# Substitutions in a nanobody designed against RaiA

The target was the ribosome-associated translation inhibitor RaiA.

Target sequence: MKILLKATNFSLTPAISDYIEEKIGGLAKFIPDHDSPAVEARVEVGRTTQHHQKGDVFRAEVNLKIPGQLLRAERETGDLYASIDAVHDEMKRQIISFKEKRISKKVRAARRAEI

Starting nanobody, numbered sequentially along the chain: QVQLVESGGGLVQAGGSLRLSCAASESDDSINGVGWFRQAPGPEREFVATISLISGRAYYRNSVKGRFTISRDNAKNTVYLQMNNMKPEDTAVYYCAASQWIGTTEPEDYDYWGQGTQVTVSS

Here is the predicted structure of the unmutated complex.
């Protein structure tokens, strides 16, 4: 699966880069034909500009392009790894939900054609 | 503003080697990837190779895998393209480009471009 990675207000480290590739790359098992050029995950991570409150807030965003759909998830927490985990979990839920909706549509169309 | 300067272009016989350099005039912490593109006579710039400035992971156009190697020297803000076993079809103007994205092969994702260096492979 093609994964593009960008950071904003934040310097990536090799550890963070590797974690994102492993975690978001793990979504590939839920995506048919995930090695197709049409499948691409754009991952953006960053520190928010909230400059006053205690500690930093870290945002993670994933835009997953698959045939016929663009799925998006974003989360902000006080821990970048937690934000990455949360967007992974949300993206997984969206992929499964998308597949379930396509199956239901096919079942209804097939039943109509049997009359 | 980051300025990129390519060097190392020239004339080489088929089967020969060249090494291109891409030096940045200043560092920019938002830049995470550097790529090489090429343009033969015709309208479009073709992706050649890109490297993550973070992990050092390299990505290649299929037609150059095994012949070209992209590498970096972070201490000098310099990226290299080692081109071995060169063929006449490698003849082009080679451009260095910098992006906020790691892993992109799309020219529109690259924000800074060098002026290009000519590479000519004679048969």
């Amino acid at each position: 699966m093609k994964i593009l990675l960008k950071a904003t207000n934040f310097s990536l480290t090799p550890a963070i880069s590797d974690y994102i590739e492993e975690k978001i790359g793990g979504l590939a098992k839920f995506i048919p034909d995930h090695d197709s050029p049409a499948v691409e995950a754009r991952v953006e991570v960053g520190r928010t500009t909230q400059h006053h409150q205690k500690g930093d807030v870290f945002r993670a965003e994933v835009n997953l392009k698959i045939p016929g759909q663009l799925l998006r998830a974003e989360r902000e927490t006080g821990d970048l790894y937690a934000s990455i985990d949360a967007v992974h979990d949300e993206m997984k839920r969206q992929i499964i939900s998308f597949k379930e909706k396509r199956i239901s549509k096919k079942v209804r169309a097939a039943r109509r054609a049997e009359i | 503003q980051v300025q990129l300067v390519e060097s190392g272009g020239g004339l080489v016989q088929a089967g020969g080697s060249l090494r291109l350099s891409c030096a940045a005039s200043e560092s920019d912490d938002s830049i995470n990837g550097v790529g090489w593109f090429r343009q033969a006579p015709g309208p479009e710039r073709e992706f050649v190779a890109t490297i993550s400035l973070i992990s050092g992971r390299a990505y290649y156009r299929n037609s150059v895998k095994g012949r070209f190697t992209i590498s970096r020297d972070n201490a000098k803000n310099t990226v290299y393209l080692q081109m071995n076993n060169m063929k006449p079809e490698d003849t082009a103007v080679y451009y260095c480009a910098a992006s906020q994205w790691i892993g992109t092969t799309e020219p529109e994702d690259y924000d800074y471009w060098g002026q290009g260096t000519q590479v000519t492979v004679s048969s």

All structures and effects on binding were computed from models of the complex, and none was measured.

## 1. W101->N

The substitution W101->N, in the nanobody's CDR3, was expected to reduce affinity greatly. The tryptophan had rested against L4, L5, K6 and R42 on the target's strands, and with asparagine the complex could not be modelled reliably. A small polar amide probably could not cover the same surface.

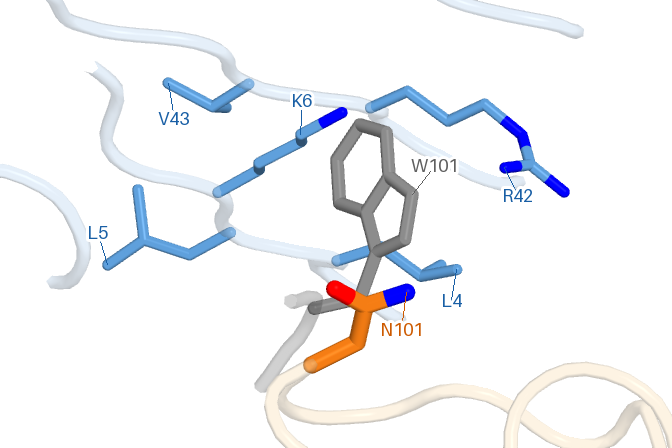
W101->N beside target L4, L5, K6 and R42, with the old side chain gray, the new one orange and target residues blue. These views use one predicted model apiece and draw its polar contacts as dashes; the discussion ignores those that don't recur across predictions.

## 2. D109->Y

Predicted binding was reduced by D109->Y in CDR3. The aspartate had formed a salt bridge with target R42, whereas the tyrosine leaned against target L4. The added nonpolar contact apparently did not repay the loss of the charge pair, and D109 was retained.

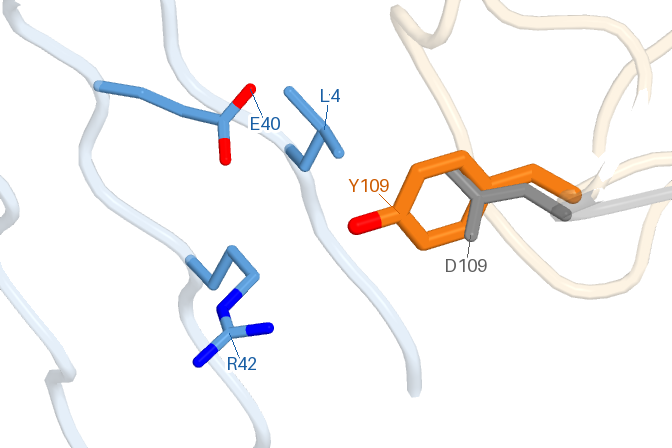
D109->Y with target L4, E40 and R42.

## 3. I102->L

The CDR3 variant I102->L came out far behind in the prediction. Isoleucine had lain against target L5 and shared a backbone-to-backbone hydrogen bond with it, but the leucine variant had no dependable placement. Leucine offers the same backbone groups, so its different branching was the likely difficulty.

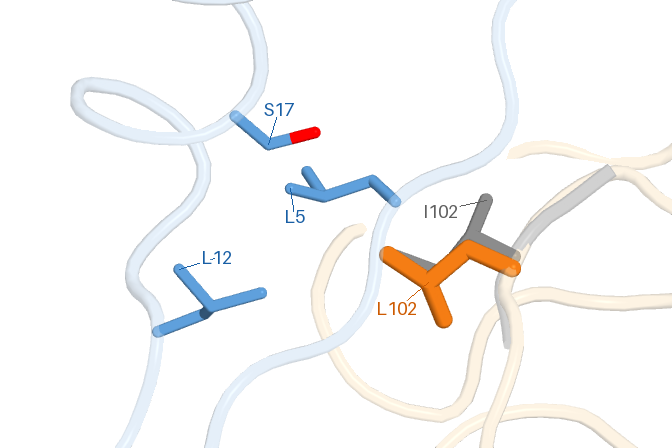
I102->L with target L5, L12 and S17.

## 4. I54->T

With I54->T in CDR2, predicted affinity decreased sharply. Isoleucine had fitted against target L12, T13 and P14, where a loop leads into a helix. The threonine variant could not be positioned with confidence, perhaps because a shorter, more polar side chain served this largely nonpolar patch poorly.

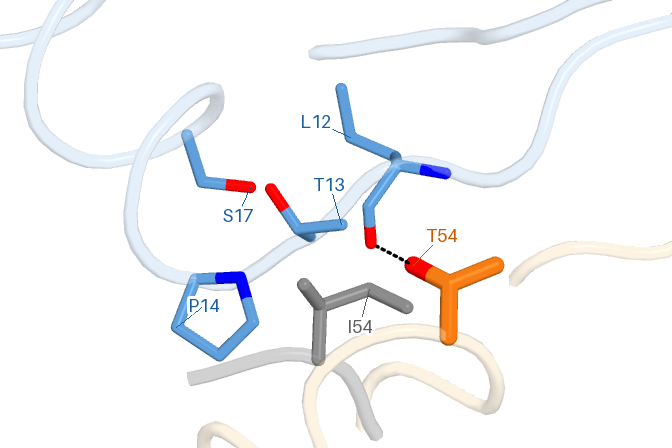
I54->T with target L12, T13, P14 and S17.

## 5. I54->Y

A larger residue at the same position, I54->Y, was expected to give a much weaker binder. No trustworthy arrangement replaced the isoleucine's contacts with target L12, T13 and P14. Taken with the threonine result, this suggested a site sensitive to size, polarity or both.

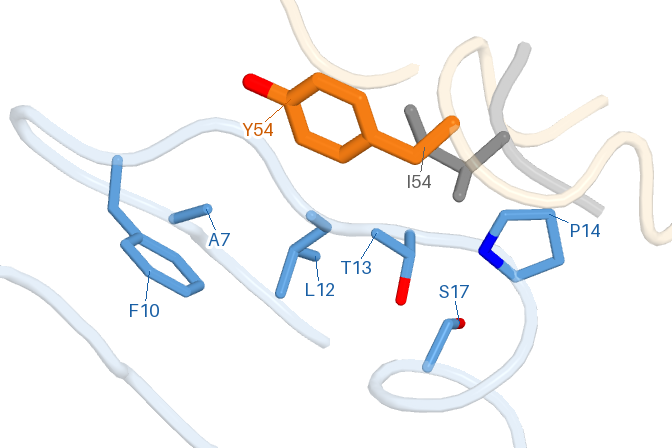
I54->Y with target A7, F10, L12, T13 and P14.

## 6. S55->G

The neighbouring CDR2 substitution S55->G reduced predicted binding. Serine had only grazed S17 and D18 in the target helix, and glycine made similarly faint contact with target P14. These contacts did not explain the result, although glycine may have made the loop more flexible.

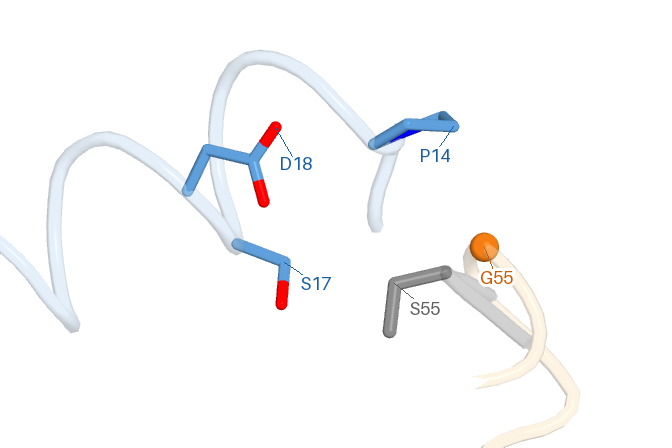
S55->G with target P14, S17 and D18.

## 7. W101->F

Predicted affinity decreased steeply with W101->F in CDR3. Phenylalanine kept an aromatic ring where tryptophan had met target L4, L5, K6 and R42, yet the modelled complex became uncertain. Aromatic character alone seemed insufficient, and the starting design remained the parent sequence.

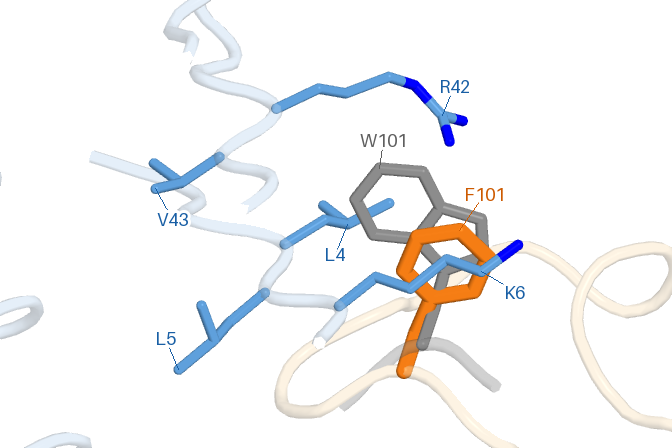
W101->F with target L4, L5, K6 and R42.

## 8. T105->D

The substitution T105->D in CDR3 was expected to enhance affinity. Threonine had scarcely reached K2, in a target loop, whereas aspartate formed a salt bridge with it. Nanobody E106 also gained a salt bridge with target R42, while coming close to the like-charged target E40. The new attractions apparently outweighed that repulsion, and the variant became the parent sequence.

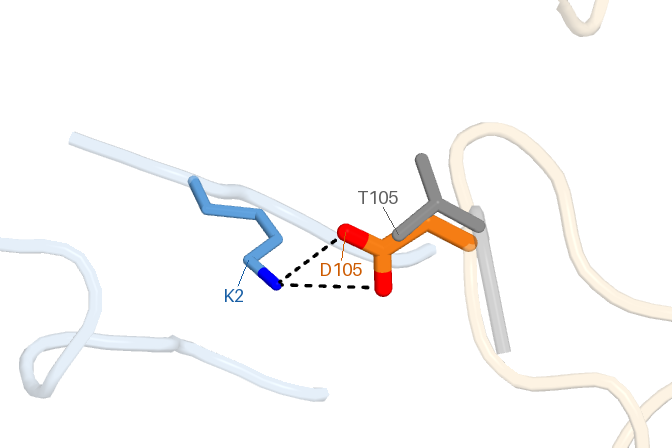
T105->D with target K2.

## 9. R57->F

Against the new parent sequence, R57->F in CDR2 came out behind in the prediction. Arginine had formed a salt bridge with E21 on the target helix, but phenylalanine found no lasting contact. A hydrogen bond from nanobody Y59 to the same glutamate also disappeared. Depriving this carboxylate of its polar partners probably accounted for the decline.

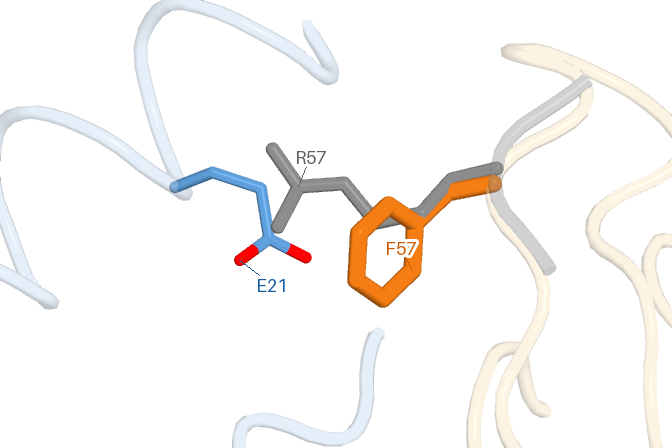
R57->F with target E21.

## 10. T104->I

Predicted binding was greatly reduced by T104->I in CDR3. Threonine had sat against target L4, and although isoleucine is ordinarily a good partner for leucine, the variant had no reliable binding geometry. The extra bulk may have been unwelcome, or the threonine hydroxyl may have helped shape the loop.

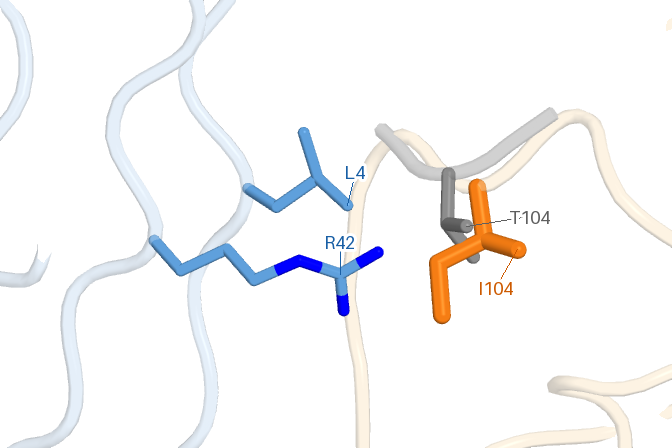
T104->I with target L4 and R42.

## 11. G103->S

The nanobody carrying G103->S in CDR3 was expected to be a far weaker binder. Glycine had merely brushed target L4, so lost contact could hardly explain why the serine variant's placement was so uncertain. The loop may have needed a backbone conformation or a close approach that glycine allows.

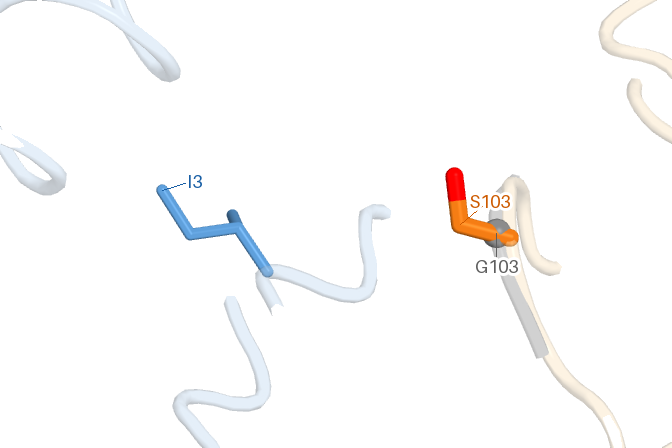
G103->S with target I3.

## 12. N32->L

Predicted affinity increased with N32->L in CDR1. Asparagine had made only glancing contact with target A7 and L12, while leucine settled against K6 and A7 on the target strand. A nonpolar side chain plausibly suited the alanine methyl group and the hydrocarbon stem of the lysine. L32 joined D105 in the parent sequence.

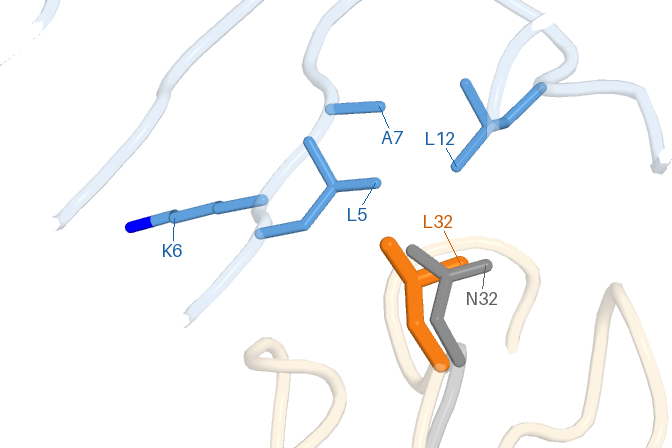
N32->L with target L5, K6, A7 and L12.

## 13. I102->V

The substitution I102->V in CDR3 left the variant far behind this parent sequence in the prediction. Valine preserved both the backbone hydrogen bond and the packing with target L5, so the contacts did not account for the loss. Together with step 3, the result suggested that both the length and the branching of isoleucine mattered.

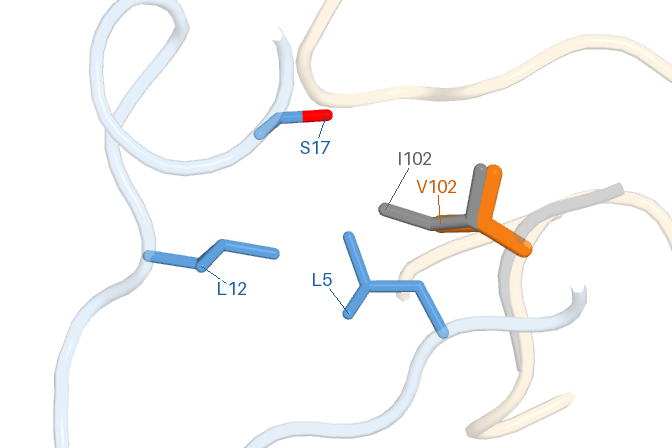
I102->V with target L5, L12 and S17.

## 14. I54->F

In CDR2, I54->F was expected to reduce affinity severely. The isoleucine's fit against target L12, T13 and P14 gave way to a poorly defined complex. Because phenylalanine lacks the hydroxyl of threonine and tyrosine, polarity alone could not explain the losses here, and size and shape seemed the likelier common cause.

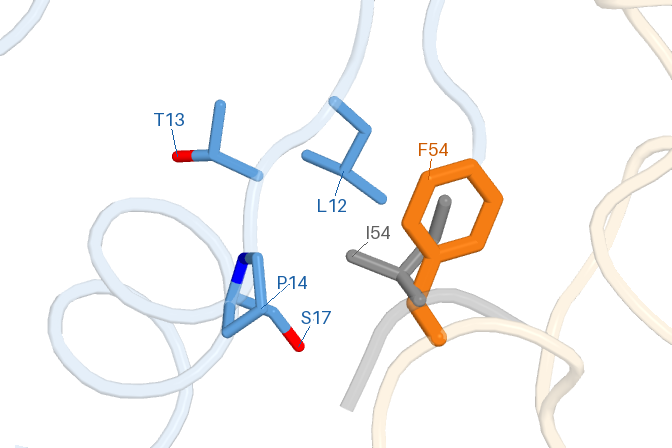
I54->F with target L12, T13, P14 and S17.

## 15. W101->H

A large decrease in predicted affinity followed W101->H in CDR3. In the parent sequence, tryptophan spanned target L4, L5, K6, R42 and E44, but histidine yielded no convincing placement. Like asparagine and phenylalanine, it was probably too small to replace the indole across the strands.

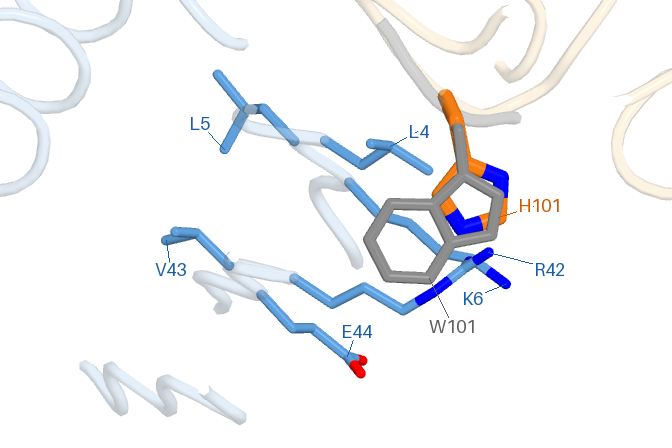
W101->H with target L4, L5, K6, R42 and E44.

## 16. D105->F

With D105->F in CDR3, predicted binding was much reduced. The salt bridge to target K2 vanished, and phenylalanine made no persistent contact. Nanobody E106 lost its salt bridge to target R42 along with its proximity to target E40, and nanobody Y59 lost its hydrogen bond to target E21. The aspartate thus appeared to support a wider polar network, and it was kept.

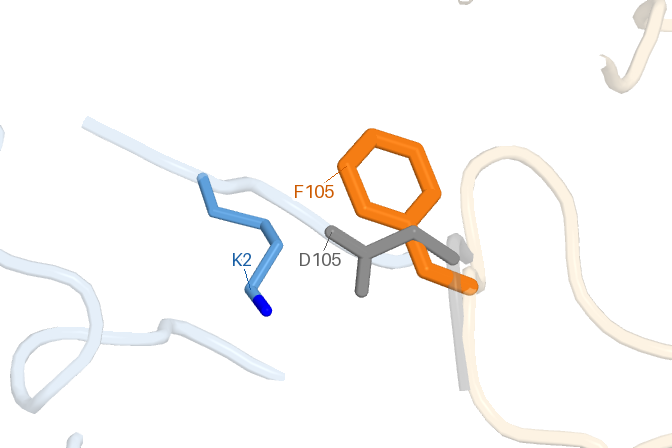
D105->F with target K2.

## The resulting design

The best design combined T105->D and N32->L. It came out far ahead of the starting nanobody in the prediction, and its interface was modelled with confidence.

Final sequence: QVQLVESGGGLVQAGGSLRLSCAASESDDSILGVGWFRQAPGPEREFVATISLISGRAYYRNSVKGRFTISRDNAKNTVYLQMNNMKPEDTAVYYCAASQWIGTDEPEDYDYWGQGTQVTVSS

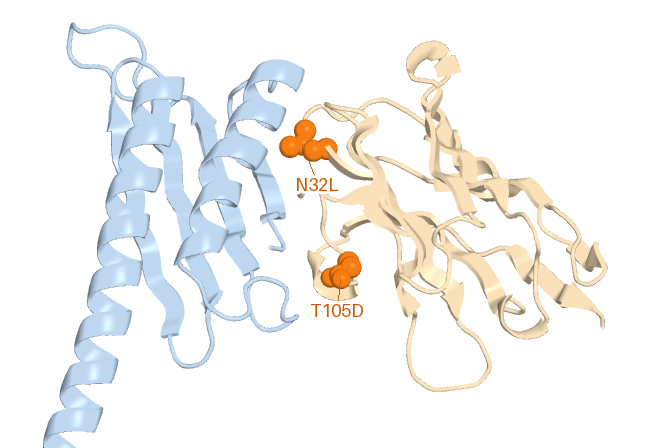
The whole final complex, with the target pale blue, the nanobody pale orange and the substituted side chains L32 and D105 as orange spheres.

## What the predictions favored against RaiA

The predictions favored a closely fitted CDR3 along target L4 to K6. Nanobody W101 supplied a broad aromatic surface, I102 combined a backbone hydrogen bond with a particular aliphatic shape, and G103 and T104 were preferred to the larger residues tried. Nanobody Q100 hydrogen-bonded to target K6, although it was never varied. Beyond CDR3, medium-sized aliphatic side chains were favored: L32 against target K6 and A7, and I54 against target L12 to P14.

Around this core, the models favored complementary charges. The acidic nanobody residues D105, E106 and D109 engaged target K2 and R42, with E106 reaching both in the final design. Target E21 was met by the positive charge of nanobody R57 and a hydrogen bond from Y59.

The changes to avoid were aromatic residues in place of salt-bridge partners, smaller side chains at nanobody position 101, aromatic or small polar ones at 54, and glycine at 55. Even conservative substitutions in the core, such as leucine or valine for I102, carried a large predicted cost.